Student: The target is mlr4633, a UPF0102 protein from Mesorhizobium japonicum, and the binder is an 86-residue minibinder.

Target: MAERPSASRQKAYRRGHRGEWLAAAALMLKGYRILARRHRTRFGEIDLIARRGDLVVFVEVKARRSLMEAMEAIGHESERRIEAAADIWLSRQADYGRLSMRFDMVAVLPWRWPVHVENAFYGRN

Starting binder: MSDRERLRELLLEYARSPESRRFVEAFLAALSDEDARRFREAHEAGDVRGEDALAIVVHWMRRADRGEPVNVRAVLEQFRSLLRSA

Modelled complex:
């Protein structure tokens, strides 16, 4: 009777990976190199870590119907967890003292190229 | 009415506190005439770039309403970037 997982569950899983790939592509076209995807720490998961020169960007990918909804999906508690995870990741880099960091969001929107929002939360500049 | 004044009237419809009103005035004081014009043109045309640019400013107005510090220059750069996206 119940031989396989629901198509809805498989579709949701594939949609998450496609959105992350689109966000990575959008960043690479801007000259970023993707250093990590779905980076886990005890404080949380960072969707993408990217670098351009001495700038390291910690990126949240939000698949929503609109940019407004994507921006609203970034919560204060989530920002704190991402910042803590980013500090851990940065402390392990050989050039830690030369790197600056930024927290960005990439909104993956229906029928549109992803929208990259720099400094979407907590800016260290 | 100037493009800047039109934008002020629109943004003040979203204001929910003195904090967001102060942010709106600071944002507009720093906004260039060119970017105000670009917004008016996009908004009147129903262009998604106008919708996105408005969404960004309203988002930061909501943060100001919650007492969060808001970096006006960062918001201006986000606004400009969305209006000029390809």
């Amino acid at each position: 009777m119940a031989e396989r997982p629901s198509a809805s569950r498989q579709k949701a899983y594939r949609r998450g990976h496609r959105g992350e790939w689109l966000a990575a592509a959008a960043l690479m076209l801007k000259g970023y190199r993707i250093l990590a995807r779905r980076h886990r720490t005890r404080f949380g998961e960072i969707d993408l870590i990217a670098r351009r020169g001495d700038l390291v960007v910690f990126v949240e990918v939000k698949a929503r119907r609109s940019l407004m909804e994507a921006m609203e999906a970034i919560g204060h508690e989530s920002e704190r967890r991402i910042e803590a995870a980013a500090d851990i990741w940065l402390s392990r880099q050989a050039d830690y003292g030369r790197l600056s960091m930024r927290f960005d969001m990439v909104a993956v929107l229906p029928w549109r190229w992803p929208v990259h929002v720099e400094n979407a939360f907590y800016g260290r500049n | 009415m100037s493009d800047r004044e039109r934008l002020r009237e629109l943004l003040l419809e979203y204001a929910r506190s003195p904090e967001s009103r102060r942010f709106v005035e600071a944002f507009l004081a720093a906004l260039s005439d060119e970017d105000a014009r670009r917004f008016r043109e996009a908004h009147e045309a129903g262009d998604v770039r106008g919708e996105d640019a408005l969404a960004i400013v309203v988002h930061w107005m909501r943060r100001a309403d919650r007492g969060e510090p808001v970096n006006v220059r960062a918001v201006l750069e986000q606004f400009r970037s969305l209006l000029r996206s390809a």

What is the site like?

Tutor: The target offers hydrophobic Leu67, Met68 and Met71 on a helix and Val117 on a strand, bordered by Glu79, Arg112 and the loop from Glu118 to Tyr122. The binder meets them with its fourth and fifth helices. All structures and binding effects here are computational predictions, not measurements. Each mutant is compared with the template, the best binder so far.

Student: What does Glu68→Asp do, in the binder's loop between those helices?

Tutor: Predicted binding is improved, making this the template. Glu68 has no steady contact, and the shorter Asp only grazes target His76. The gain may be indirect: binder Ala55 now reaches target Leu67, and binder His59 hydrogen-bonds to the target's Ala120 backbone.

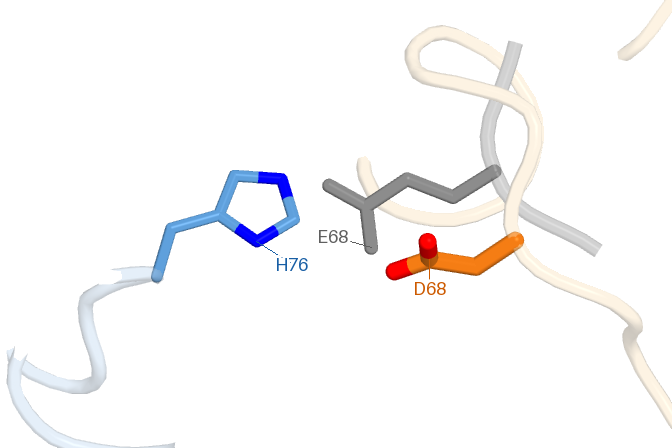
Glu68→Asp beside target His76, with the old side chain gray, the new one orange and target residues blue. Only one of the repeated predictions is pictured each time, with dashes for its possible hydrogen bonds; the text goes by what most predictions agree on, which may be fewer bonds.

Student: And Ile56→Arg in helix four, with Asn71→Ala in the loop?

Tutor: Computed binding drops sharply, and the binder cannot be placed reliably. Ile56 lies against the target's Leu67, Met71 and Val117, where a charge would probably be costly to bury. Binder Asn71 has no steady contact to lose.

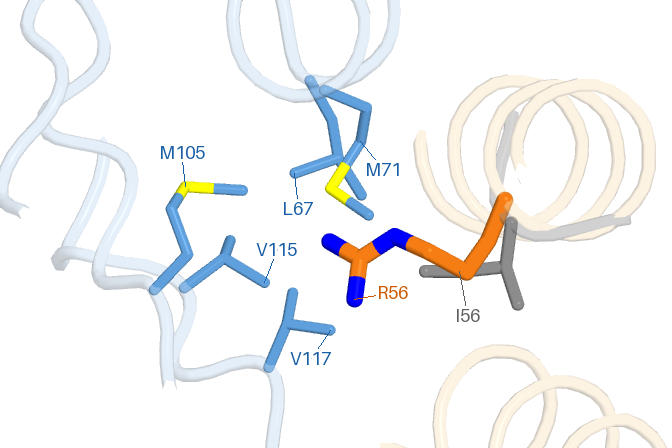
Ile56→Arg laid onto the earlier pose, near target Leu67, Met71 and Val117.

Student: What about Val48→Gln and His59→Ile in helix four, with Gln78→Tyr in helix five?

Tutor: This is expected to be a far weaker binder, with no dependable pose. In the template, Val48 touches target Arg112, while His59 and Gln78 bond to the target backbone at Ala120 and Glu118. Ile cannot make a side-chain hydrogen bond and Tyr may be too bulky, but the effects are entangled.

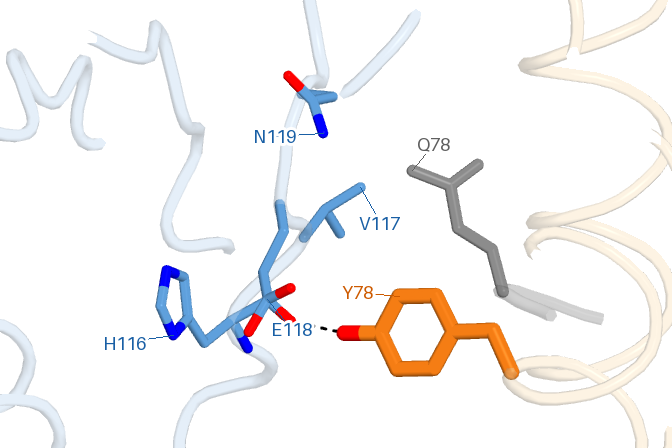
Gln78→Tyr near target His116, Val117, Glu118 and Asn119.

Student: Suppose we combine Ala26→Glu, Ala74→Asp and Gln78→Asn.

Tutor: Predicted affinity is higher, and this becomes the template. In helix five, Asp74 touches target Asn119 and hydrogen-bonds to target Tyr122, where Ala made no steady contact. Asn78 keeps the Glu118 backbone bond and adds contact with target Val117. Position 26, in helix two, stays off the interface, so the short polar pair is the likelier source.

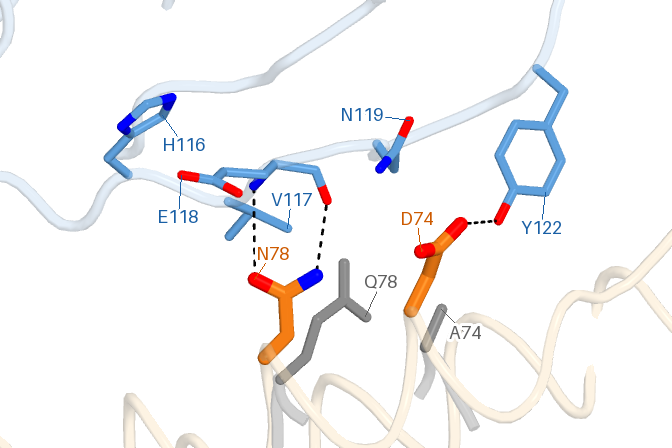
Gln78→Asn and Ala74→Asp near target Val117, Glu118, Asn119 and Tyr122.

Student: How does Arg66→Ile fare, in helix four?

Tutor: Predicted binding is essentially unchanged, so the template stays. Arg66 only skims the target's His76 and Glu79, and Ile still skims His76. Binder Asp68 gains a hydrogen bond and His59 loses one, perhaps an even trade.

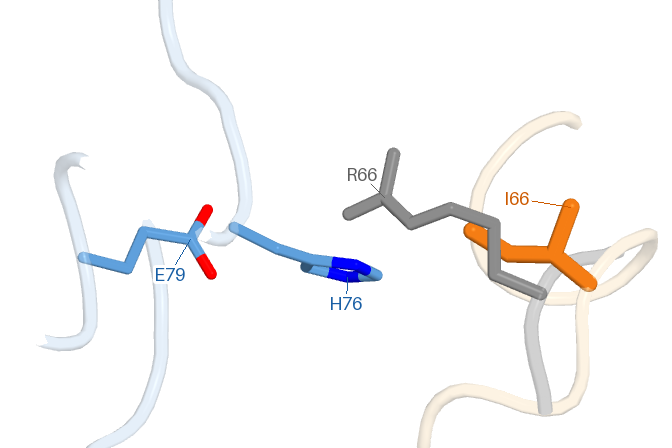
Arg66→Ile beside target His76 and Glu79.

Student: And Val48→Asp?

Tutor: It comes out level in the prediction and is not kept. Asp preserves Val's contact with target Arg112 and adds a salt bridge, while binder Asp74 loses touch with target Asn119. Binder Asp52 already pairs with that arginine, so another acid may add little.

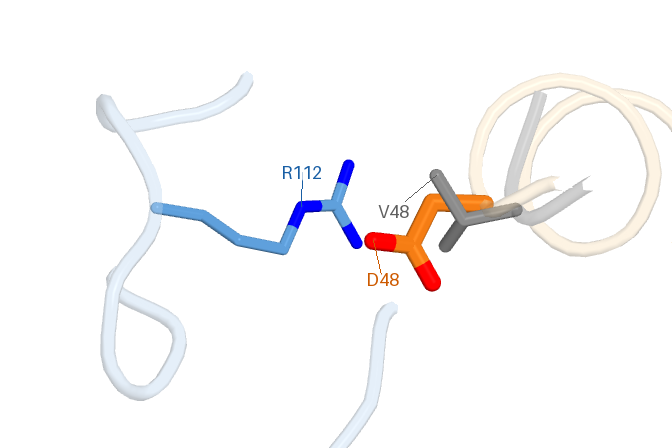
Val48→Asp beside target Arg112.

Student: What happens with Asp52→Ile, Ala55→Ser and Asp74→Ala?

Tutor: The mutant falls far behind in the prediction, and its placement is uncertain. The swaps remove the acids that pair with the target's Arg112 and Tyr122, and put a hydroxyl where Ala55 meets its Leu67 and Met68. Earlier templates manage with Ala74, which casts suspicion on the helix-four swaps.

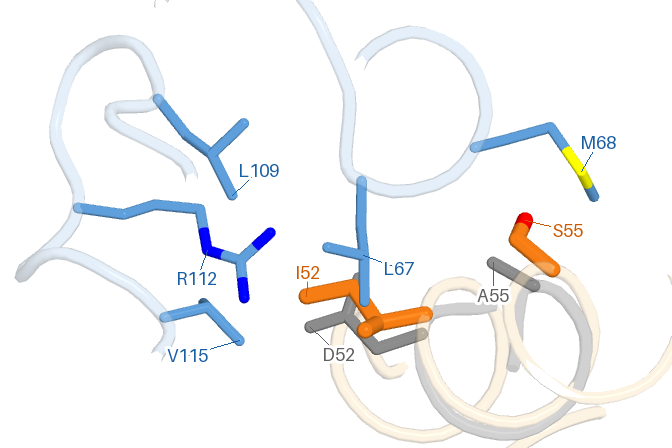
Asp52→Ile and Ala55→Ser laid onto the earlier pose, near target Leu67, Met68 and Arg112.

Student: What does Asn78→Lys do?

Tutor: Computed binding goes down. Lys bonds to the target's His116 backbone, giving up Asn's contacts with Val117 and Glu118. Binder Asp74 also loses target Asn119 and Tyr122, suggesting that the longer side chain unsettles helix five.

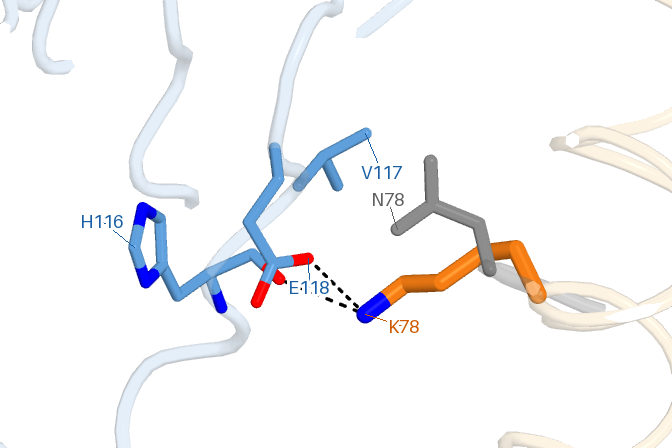
Asn78→Lys near target His116, Val117 and Glu118.

Student: How about Asp35→Glu, Val48→Gln and Asp68→Glu?

Tutor: Predicted affinity is about the same, and the template stands. Position 35, in helix three, has no steady contact, and Gln48 touches target Arg112 as Val does. Glu68 brings a like charge near target Glu79, whose salt bridge with binder Arg63 disappears. Arg63 bonds to the target's Asn119 backbone instead, possibly compensating.

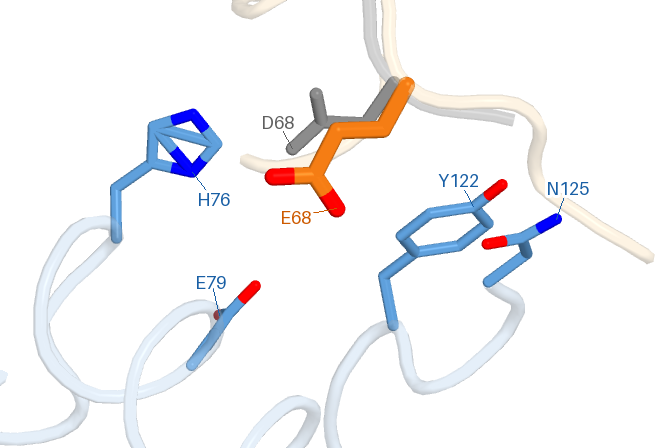
Asp68→Glu near target His76, Glu79 and Tyr122.

Student: And His59→Leu, with Val70→Phe in the loop?

Tutor: Predicted binding is greatly reduced, with no trustworthy pose. His59 both rests against target Met71 and bonds to the Ala120 backbone; Leu could only do the former. Val70 just brushes target Tyr122, and a bulky Phe might crowd that spot.

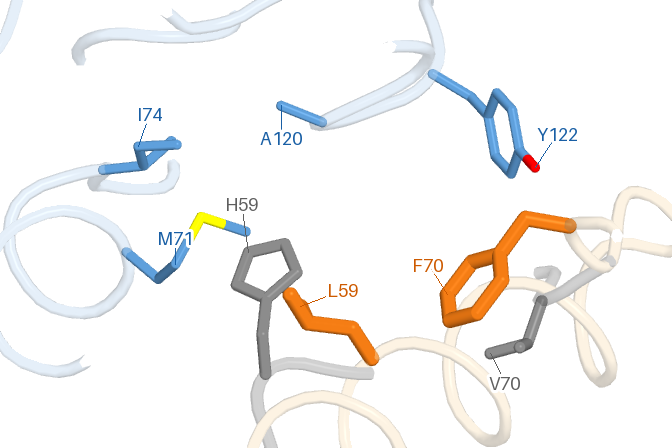
His59→Leu and Val70→Phe laid onto the earlier pose, near target Met71, Ala120 and Tyr122.

Student: What about His59→Pro and Val70→Pro?

Tutor: Computed binding falls steeply, and again no pose is convincing. Proline cannot supply His59's hydrogen bond and tends to break helices, so helix four may distort. Pro70 could also constrain the binder's loop.

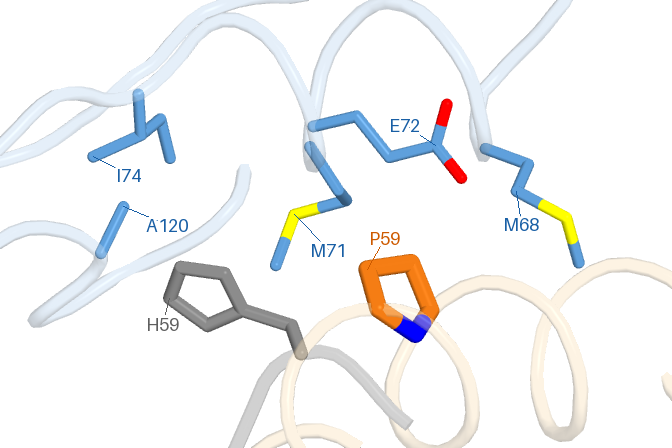
His59→Pro near target Met68, Met71 and Ala120.

Student: Take Ala55→Phe, His59→Asp and Asp74→Pro together.

Tutor: That is expected to be a much weaker binder. The pose shifts: Phe55 keeps target Met68 but loses Leu67, perhaps for lack of room. Asp59 still touches target Met71 without bonding to Ala120, and Pro74 cannot bond to target Tyr122. The salt bridge from binder Arg63 to target Glu79 goes too.

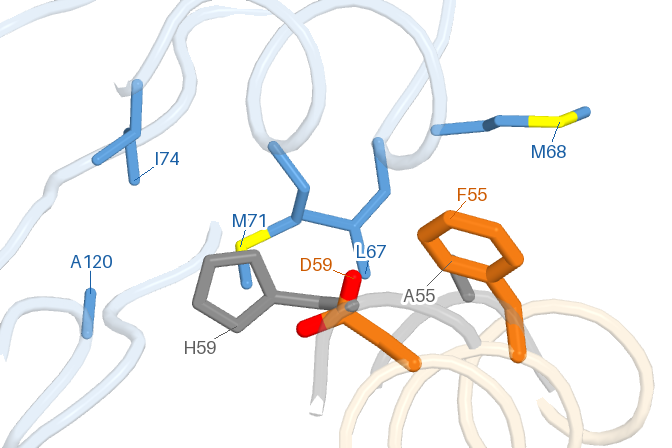
His59→Asp and Ala55→Phe near target Leu67, Met68, Met71 and Ala120.

Student: What does Asn71→Ala do alone?

Tutor: Predicted binding holds steady, and the swap is not carried forward. Both Asn and Ala only graze target Tyr122. This points to Ile56→Arg as the trouble in the earlier pair, although the template differs.

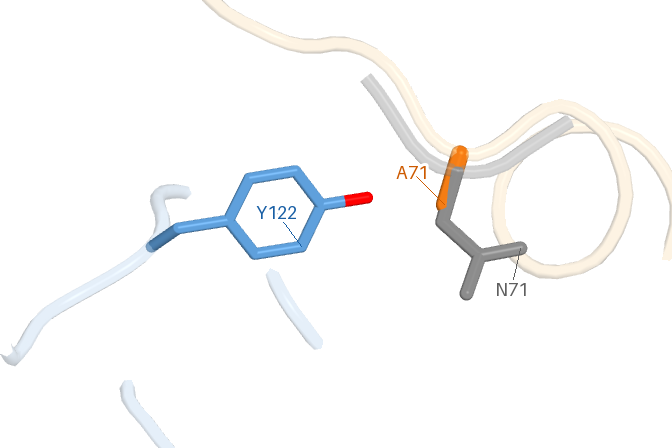
Asn71→Ala beside target Tyr122.

Student: And Asp68→Glu with Asn78→Gln?

Tutor: Predicted affinity is lower. Glu68 again approaches the like charge of target Glu79, and Gln78 keeps the Glu118 backbone bond but loses target Val117. A new salt bridge from binder Arg62 to target Glu72 apparently cannot compensate. Glu68 is tolerated in an earlier combination, so Gln78 may matter more.

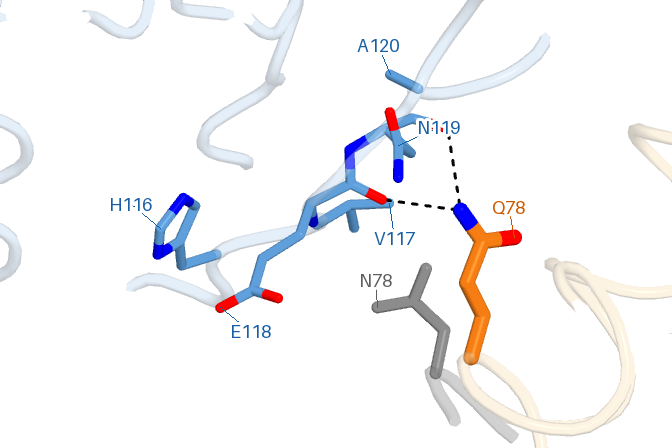
Asn78→Gln near target Val117, Glu118 and Asn119.

Student: What about Leu11→Ala in helix one and Pro69→Arg in the loop?

Tutor: The mutant comes out ahead in the prediction and becomes the template. Position 11 has no steady contact either way. Pro69 skims the target's Tyr122 and Asn125, and Arg only Tyr122, which explains little. Binder Arg62 gains a salt bridge with target Glu72, so the benefit may be indirect.

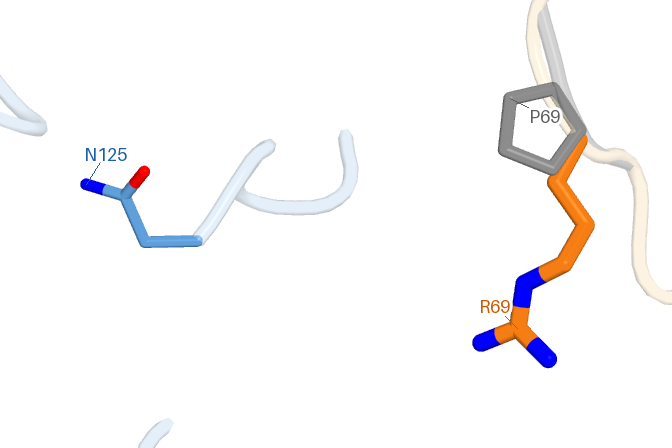
Pro69→Arg near target Asn125.

Student: How do Asp52→Glu, Arg66→Glu and Asn78→Ser fare?

Tutor: Computed binding goes down a long way, though the contacts hardly show why. Glu52 retains target Leu67 and Arg112, and Ser78 retains the Glu118 backbone bond. Glu66 holds target His76 more loosely than Arg does, and might be repelled by the target's nearby acids.

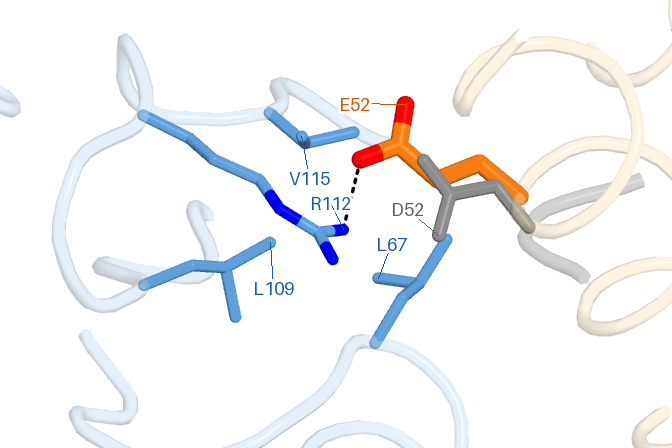
Asp52→Glu near target Leu67 and Arg112.

Student: And Ala55→Leu with Asp74→Leu?

Tutor: Predicted affinity is far lower. Leu55 keeps target Leu67 but loses Met68, while Leu74 touches target Asn119 and Tyr122 without Asp's hydrogen bond. Binder His59 also loses its backbone bond. As with Phe, extra bulk at 55 may pry helix four out of place.

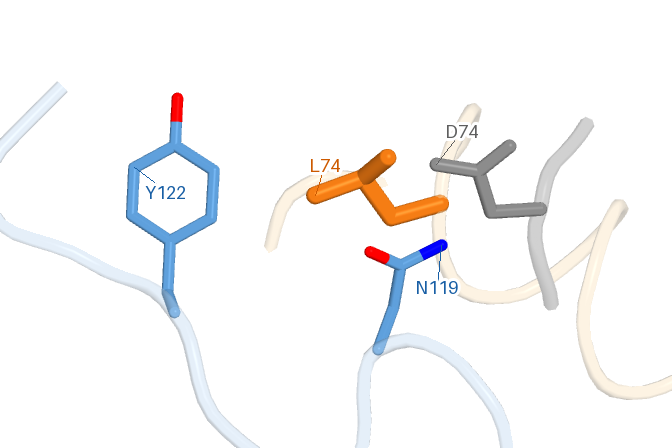
Asp74→Leu beside target Asn119 and Tyr122.

Student: What about Trp60→Tyr and Arg62→Lys, both in helix four?

Tutor: Predicted binding is reduced. Trp60 lies against the target's Ala120 and Tyr122, whereas Tyr bonds to the backbone of Glu118 and Asn119. Lys62 keeps the salt bridge to target Glu72 but not Arg's close packing, and binder Asp74 loses target Tyr122. The new polar contacts seem a poor exchange.

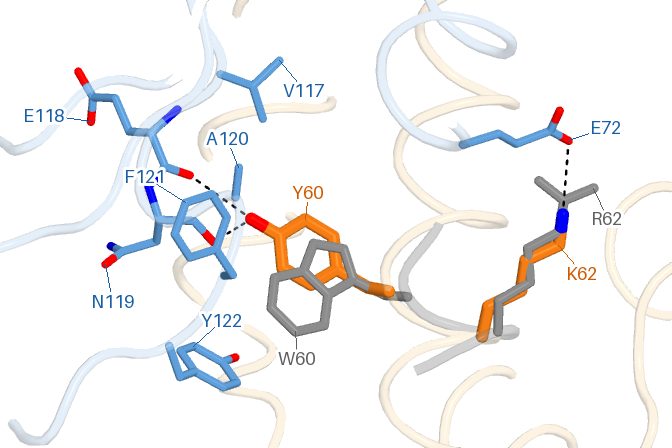
Trp60→Tyr and Arg62→Lys near target Glu72, Glu118, Asn119, Ala120 and Tyr122.

Student: Which design is best overall?

Tutor: The one carrying Leu11→Ala, Ala26→Glu, Glu68→Asp, Pro69→Arg, Ala74→Asp and Gln78→Asn. It is expected to be a far stronger binder than the start, and its interface is predicted with confidence.

Final binder: MSDRERLRELALEYARSPESRRFVEEFLAALSDEDARRFREAHEAGDVRGEDALAIVVHWMRRADRGDRVNVRDVLENFRSLLRSA

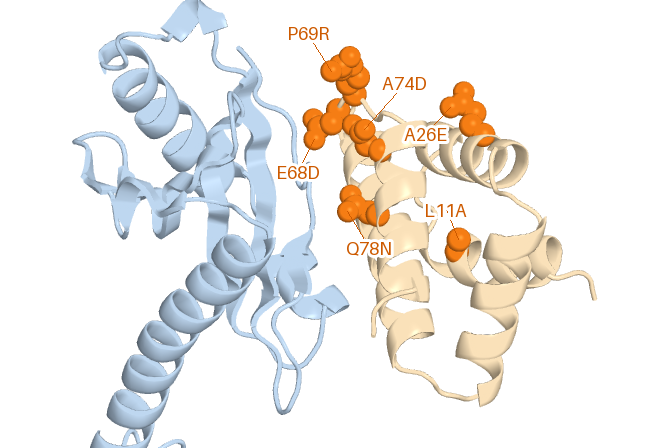
The final complex, with the target pale blue, the binder pale orange and side chains that differ from the start as orange spheres.

Student: So what does this target want from a binder?

Tutor: The predictions favor a close-fitting helix four over the target's Leu67, Met68, Met71 and Val117. That means a small Ala55, a hydrophobic Ile56, a His59 that also bonds to the target backbone, and a broad Trp60 against the target's Ala120 and Tyr122.

Around that core, they favor binder Asp52, Arg62, Arg63 and Asp68 pairing with target Arg112, Glu72, Glu79 and Arg124, respectively. On helix five, short polar Asp74 and Asn78 suit the target's Tyr122 and Glu118 backbone. Binder positions 48 and 71 look tolerant.

They disfavor charge at binder position 56, bulk at 55, replacing His59 and long side chains at 78, though most of these lessons are inferred from swaps made in combination.